Side-chain edits in a minibinder against a Bacteroidales protein

The target is a carboxypeptidase-like regulatory domain-containing protein from Bacteroidales, possibly represented here by one domain.

Target sequence: MKSIISIFITLFCVTNVYARKEIHLYGTVTDTTGAPLSFTDIVIQDCNLKIMADVNGKYDIKVKQRKKVWFLWSHYVPHKMRARKSGEYNVVLKEPKKE

The site spans strands and loops, with hydrophobic Phe39, Met52, Val55 and Trp73 among charged Asp41, Lys50 and Asp54. The binder, 84 residues long, meets it with helices 2 and 4.

Starting binder: MEEILRKLEKVSPKELSQEFHVAMRWVFKNVKSDEKRKNFARKVIKVIAKKIEEGEKEAKTEEDYFKIDLLYLRLDRLEKYVNQ

Predicted complex (target, then binder):
């Protein structure tokens, strides 16, 4: 039972026949020192299912063109981009003002 | 590492996502042995599995099940890591 809701959500995200074409976004998520941010959460506009970067901070996702994509890691400042073109996007996340 | 695991066991579902990232980063920064990293990940899997069990006992709404599905996604990614 436990993943049926996730399957339905995924199906809803891909059923829009006249949406913009899917584009391919891939790359690596790091901090400012270049260290990978493992398991970064990747949230796609109008899609409730989260995707995660791998242990090396690498991600490879398909997104409808023009959708917003957020990269979230712990308390770090979220990075937002719009899915304009397929390609490699290496994302750097920054810690908010350190105390 | 035991302090980090205890914290993961105590935090709310909202805090769990933040603490999960911090815990995994600490381990990857401070523990260089791949086997020790995987052992820690296996312990985190047990913590998340317990939170899923607790959540399924109380789940009633579609939102509750959605939150549980997010925990299953964390398990899936961790299991892929430890088995590579």
């Amino acid at each position: 039972m436990k993943s049926i809701i996730s399957i339905f959500i995924t199906l809803f995200c891909v059923t829009n026949v006249y949406a913009r074409k899917e584009i391919h976004l891939y790359g690596t998520v790091t901090d400012t020192t270049g260290a990978p941010l493992s398991f970064t959460d990747i949230v796609i506009q109008d899609c409730n299912l989260k995707i995660m970067a791998d242990v090396n901070g690498k991600y490879d996702i398909k997104v409808k063109q023009r959708k917003k994509v957020w990269f979230l890691w712990s308390h770090y400042v979220p990075h937002k981009m719009r899915a304009r073109k397929s390609g490699e996007y290496n994302v750097v996340l920054k810690e908010p003002k350190k105390e | 590492m035991e302090e980090i695991l205890r914290k993961l066991e105590k935090v709310s579902p909202k805090e769990l996502s933040q603490e999960f990232h911090v815990a995994m980063r600490w381990v990857f920064k401070n523990v260089k042995s791949d086997e020790k990293r995987k052992n820690f990940a296996r312990k985190v899997i047990k913590v998340i599995a317990k939170k899923i069990e607790e959540g399924e006992k109380e789940a009633k709404t579609e939102e509750d099940y959605f939150k549980i599905d997010l925990l299953y996604l964390r398990l899936d990614r961790l299991e892929k890591y430890v088995n590579q």

All structures and binding effects below come from computation, not experiment. Each round edits the reference, the best design so far. Edited residues are the binder's, and the partners they contact are the target's.

Round 1. H21L and F28K alter helix 2, where His21 hydrogen-bonds to the backbone of target Phe39 and Ser74, and Phe28 touches Val55. The variant underperforms in silico. No reliable pose emerges, possibly because leucine cannot form those bonds and lysine suits a hydrophobic partner poorly.

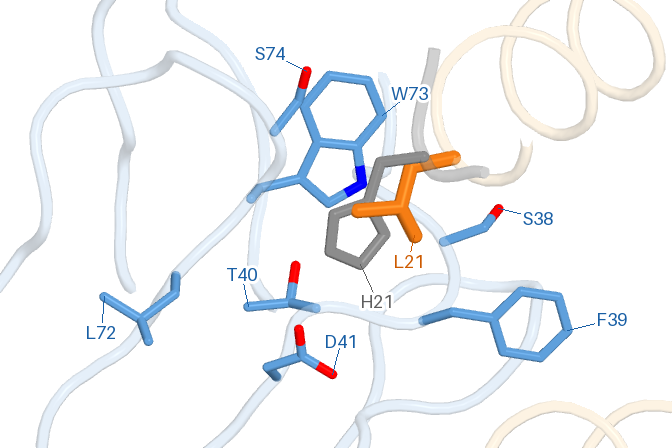
H21L near target Phe39, Trp73 and Ser74, with the old side chain gray, the new one orange and target residues blue. In every panel, a dashed line is a polar contact in that particular model; the text counts only contacts that most of the models share.

Round 2. F20H changes a ring lying against target Phe39 and Met52, while L73A shortens a helix 4 residue touching Leu49 and Lys50. Predicted binding is weaker. The pose is uncertain; both edits remove hydrophobic surface, and either could be responsible.

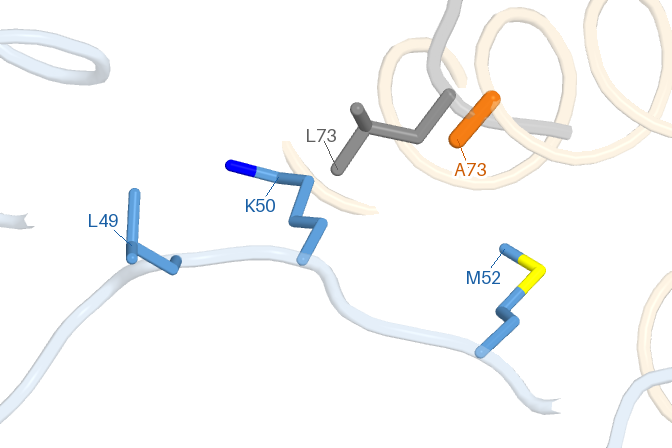
L73A near target Leu49, Lys50 and Met52.

Round 3. H21Q alone replaces the histidine that bonds to the target backbone and rests on Phe39, Trp73 and Ser74. The modelled interface improves, and the edit is kept. Gln21 retains both backbone bonds and adds others to the Leu72 backbone and to Asp41. Its flexible amide, both donor and acceptor, probably matches these polar groups better.

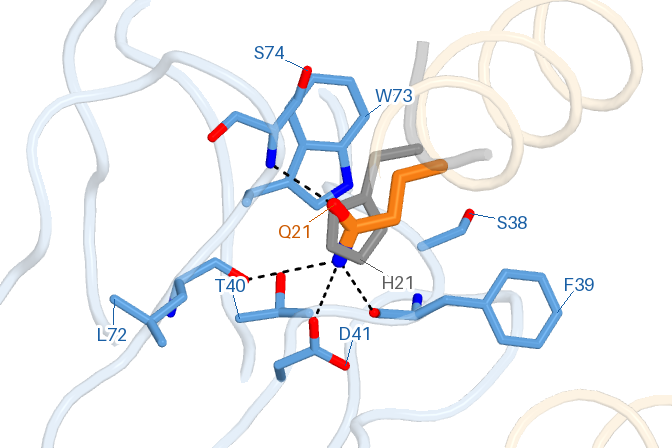
H21Q with target Phe39, Asp41, Leu72 and Ser74.

Round 4. V22I enlarges a residue touching target Trp73, and Y81F removes the hydroxyl from a ring against Val55. The pair is predicted to strengthen binding and enters the reference. Ile22 also reaches Ser74, while Phe81 stays on Val55. Better nonpolar packing is plausible, though neither edit is isolated.

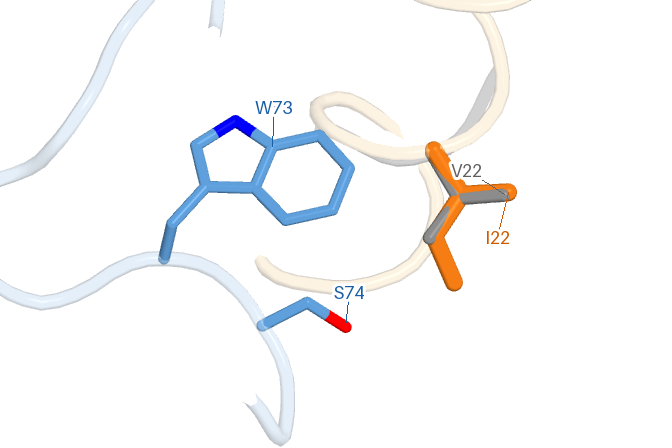
V22I with target Trp73 and Ser74.

Round 5. I22V trims the side chain on target Trp73 and Ser74. R77D replaces an arginine that lies against Phe39 and Met52 and bonds to the Met52 backbone. Predicted binding is far weaker, with no dependable pose. Valine was tolerated earlier, so suspicion falls on aspartate, perhaps too short to cover this patch.

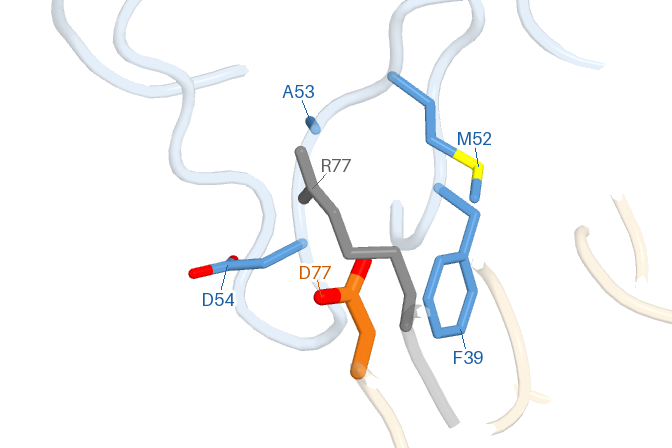
R77D near target Phe39, Met52 and Asp54.

Round 6. M24K, R25K, D69E and R74G come together. Met24 touches target Phe39, while Arg25, Asp69 and Arg74 form salt bridges with Asp31, Lys50 and Asp41, respectively. The modelled interface deteriorates sharply, leaving no trustworthy pose. A charge beside Phe39 or a helix-loosening glycine could contribute.

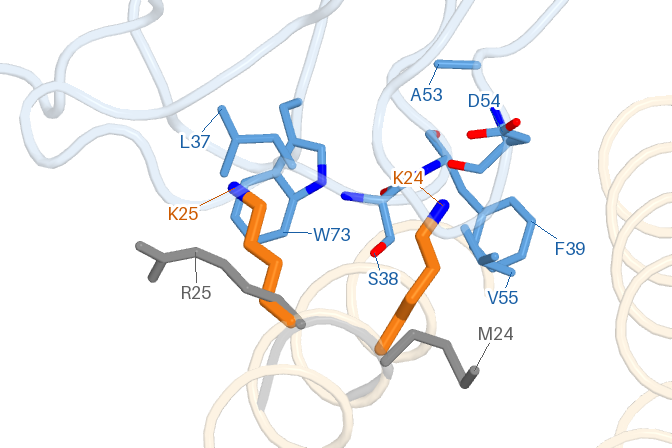
R25K and M24K, laid onto the earlier pose, near target Leu37, Phe39 and Trp73.

Round 7. Q18K and Q21P change residues contacting target Ser74, while D69E and R74K change the partners of Lys50 and Asp41. This design is predicted to bind more weakly. Lys18 bonds to Ser74 through backbone and Lys74 keeps the salt bridge, but Glu69 only grazes Lys50. Pro21 loses glutamine's hydrogen bonds and may distort the helix.

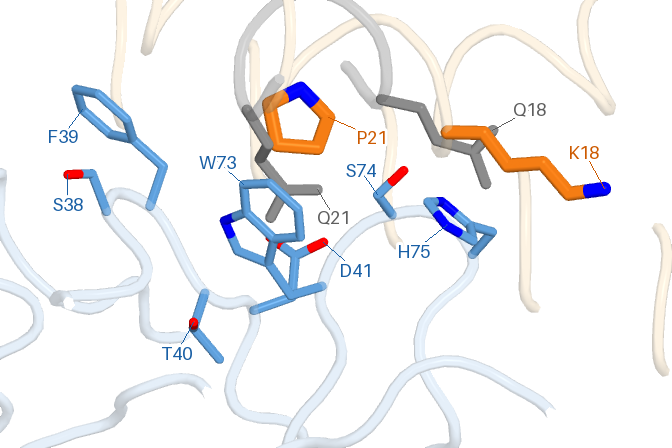
Q21P and Q18K with target Phe39, Trp73 and Ser74.

Round 8. L73Y replaces a leucine on target Lys50 and Met52, and R77M the arginine bonded to the Met52 backbone. The result underperforms in silico. Tyr73 adds Ile51 and Met77 adds Asp54 as neighbours, but the backbone bond disappears. That loss or the bulkier ring may outweigh the added contacts.

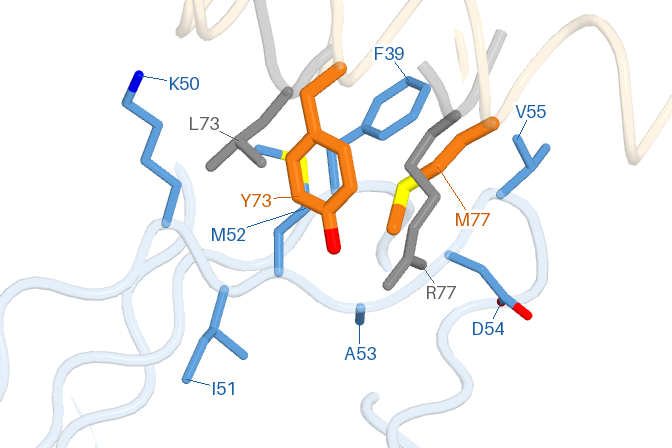
R77M and L73Y with target Phe39, Lys50, Ile51 and Met52.

Round 9. Q18R and R77K alter residues resting on target Ser74 and on Phe39 and Met52, respectively. They are predicted to weaken binding. Arg18 stays on Ser74, but Lys77 gives up Phe39 and the backbone bond, lying along Met52, Ala53 and Asp54. Binder Ile22 also leaves Trp73. Positive charge alone apparently cannot substitute for Arg77.

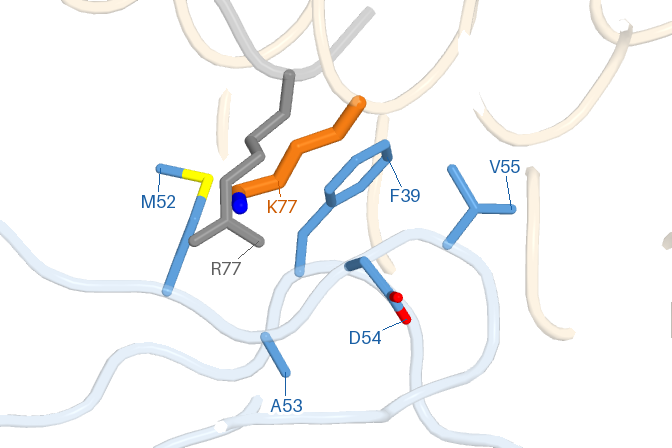
R77K with target Phe39, Met52, Ala53 and Asp54.

Round 10. Q21V, I22S and R25N change three helix 2 residues that all touch target Trp73. Predicted binding is much weaker, and the binder cannot be placed reliably. Shorter side chains probably uncover the tryptophan, and valine cannot supply glutamine's hydrogen bonds.

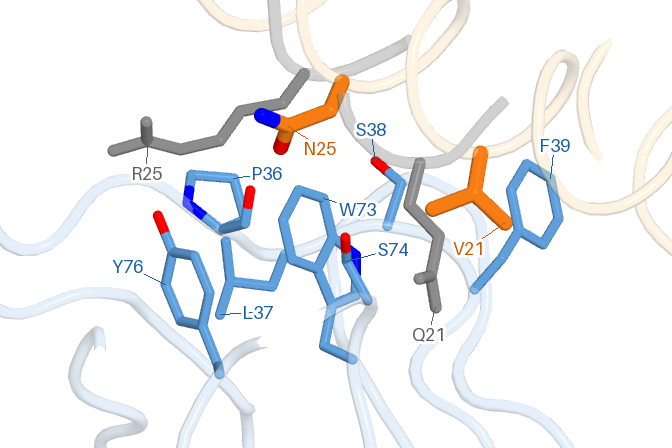
R25N and Q21V near target Leu37, Phe39 and Trp73.

Round 11. I22V and R25L alter residues on target Trp73, while L78V and F81Y alter those on Phe39 and Val55. The modelled interface deteriorates. These contacts persist, but Val22 loses Ser74, and the Asp31 salt bridge passes from binder position 25 to Lys29. Smaller side chains may pack less snugly.

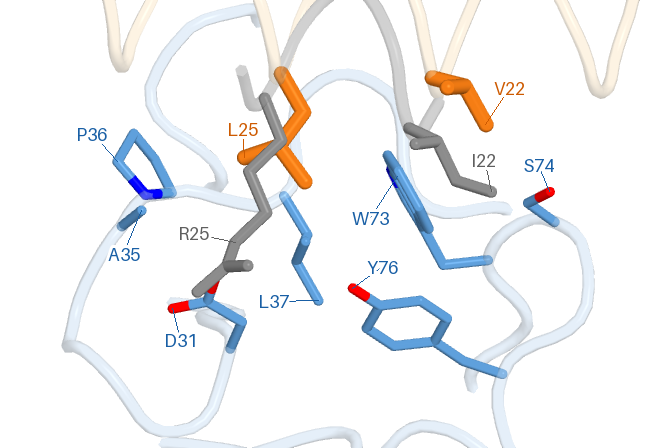
R25L and I22V with target Asp31, Leu37 and Trp73.

Round 12. Q18N, Q21K, R25L and F66D replace residues whose target partners include Ser74, the Phe39 backbone, Asp31 and Lys50, respectively. The variant is predicted to bind more weakly. Asn18 bonds to Ser74, Leu25 loses Asp31, and Asp66 finds no stable partner. Lys21 trades its backbone bonds for a salt bridge with Asp41, possibly a poor exchange.

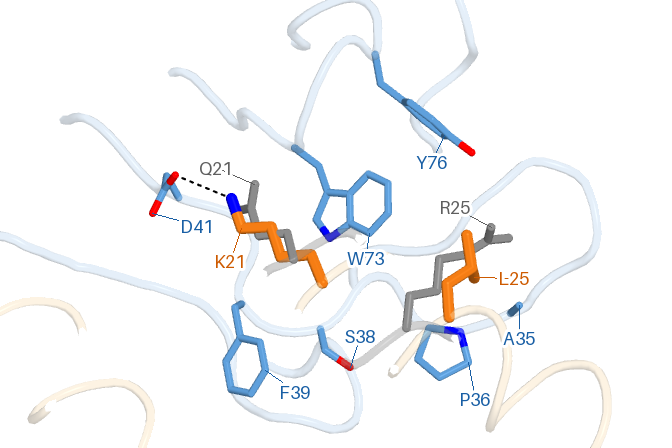
Q21K and R25L with target Phe39, Asp41 and Trp73.

Round 13. R74A removes an arginine that pairs with target Asp41 and touches Met52. Predicted binding is essentially unchanged, and the reference stays. Ala74 only brushes Met52, but binder Gln21 regains a bond to Asp41 and Phe20 returns to Met52, which may compensate.

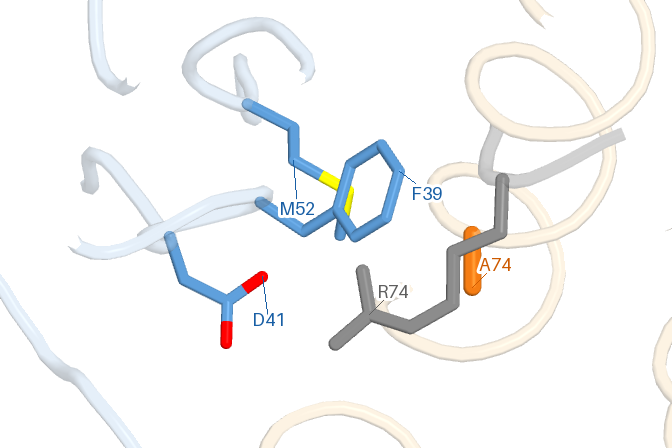
R74A with target Phe39, Asp41 and Met52.

Round 14. R77E reverses the charge of the residue lying on target Phe39 and Met52. It underperforms in silico. Glu77 keeps both contacts but loses the Met52 backbone bond and neighbours acidic Asp54, either of which may be costly in this background.

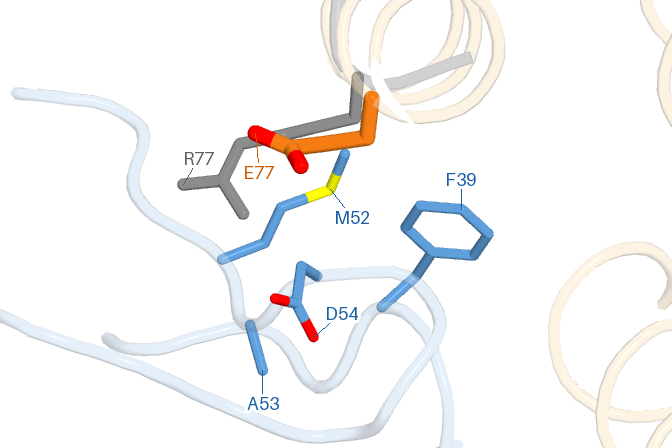
R77E with target Phe39, Met52 and Asp54.

Round 15. Q21F, F28L, R74K and L78H change partners of the target's Ser74 backbone, Val55, Asp41 and Phe39, respectively. Together they are predicted to weaken binding greatly. No convincing pose forms; lost hydrogen bonding at position 21 and a polar group against Phe39 are possible causes.

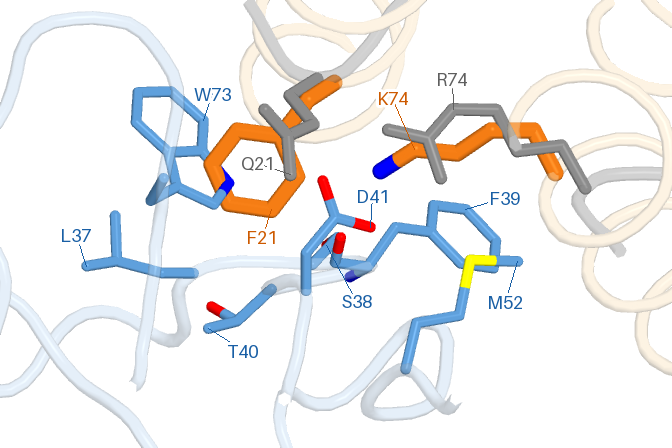
Q21F and R74K, laid onto the earlier pose, near target Phe39, Asp41 and Met52.

Round 16. E53R alters a helix 3 residue with no stable target contact, while R74A and R77E replace the two arginines on target Met52. Predicted binding is far stronger, and all three edits are carried forward. Ala74 rests on Met52, Glu77 spans Phe39 and Met52 to Asp54, and binder Gln18 gains bonds to Ser74. Arg53 remains off the interface. Neither R74A nor R77E helped alone, so the gain presumably reflects their combination or an indirect effect of E53R; the contacts do not settle which.

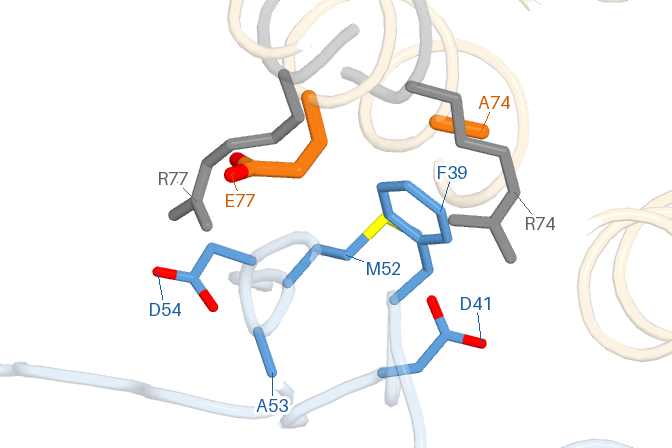
R77E and R74A with target Phe39, Asp41, Met52 and Asp54.

Round 17. L73Y replaces a leucine now touching target Lys50, Ile51 and Met52. The modelled interface deteriorates markedly. Tyr73 retains only Lys50, while binder Phe28 loses Phe39 and Phe66 loses Val43. The large ring may shift the helices out of position.

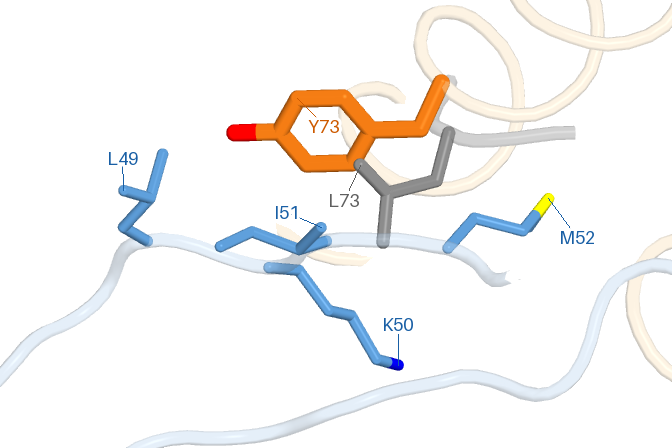
L73Y with target Lys50, Ile51 and Met52.

Round 18. L73A shortens the same leucine, alongside E58K, K67W and D76N at positions without stable target contacts. This variant outperforms the reference in silico and replaces it. Ala73 touches only Lys50, the other three stay off the interface, and binder Asp69 loses its salt bridge. The contacts leave the gain unexplained, and no single edit can be credited.

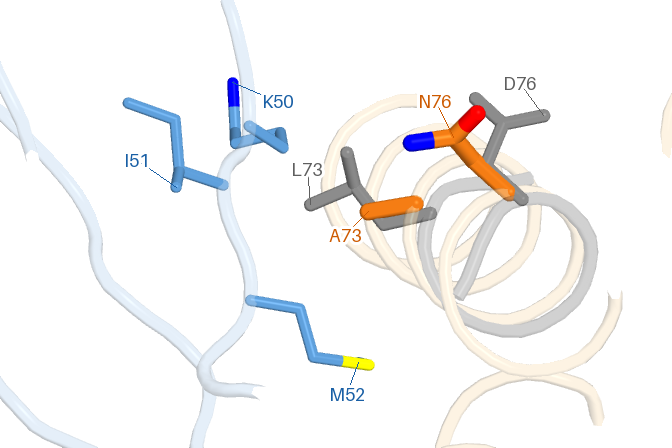
L73A and D76N near target Lys50, Ile51 and Met52.

The best design carries H21Q, V22I, E53R, E58K, K67W, L73A, R74A, D76N, R77E and Y81F. Its interface is confidently modelled, and it is predicted to bind far more tightly than the start.

Final binder: MEEILRKLEKVSPKELSQEFQIAMRWVFKNVKSDEKRKNFARKVIKVIAKKIREGEKKAKTEEDYFWIDLLYAALNELEKFVNQ

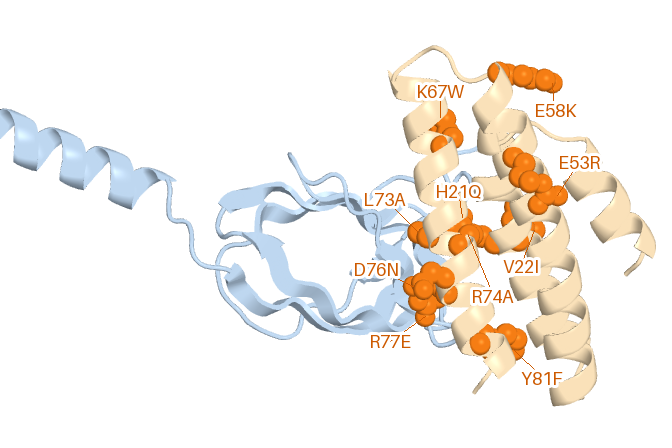
The final complex, with the target pale blue, the binder pale orange and side chains that differ from the start as orange spheres.

For this target, the predictions favor hydrophobic cover around a polar anchor. Glutamine at binder position 21 has the clearest support, bonding to target Asp41 and the backbone of Phe39 and Ser74. Binder Phe20, Met24, Phe28 and Leu78 surround target Phe39, Ile22 and Arg25 cover Trp73, and Phe28 and Phe81 meet Val55, though none of these is tested singly.

Along target Lys50 and Met52, the predictions favor alanine at binder positions 73 and 74 with glutamate at 77, but only in combination with the other retained edits. The salt bridge to Asp41 appears dispensable. They disfavor tyrosine at 73, R77E alone, and combinations that remove the amide at 21 or make the hydrophobic residues around Phe39 polar.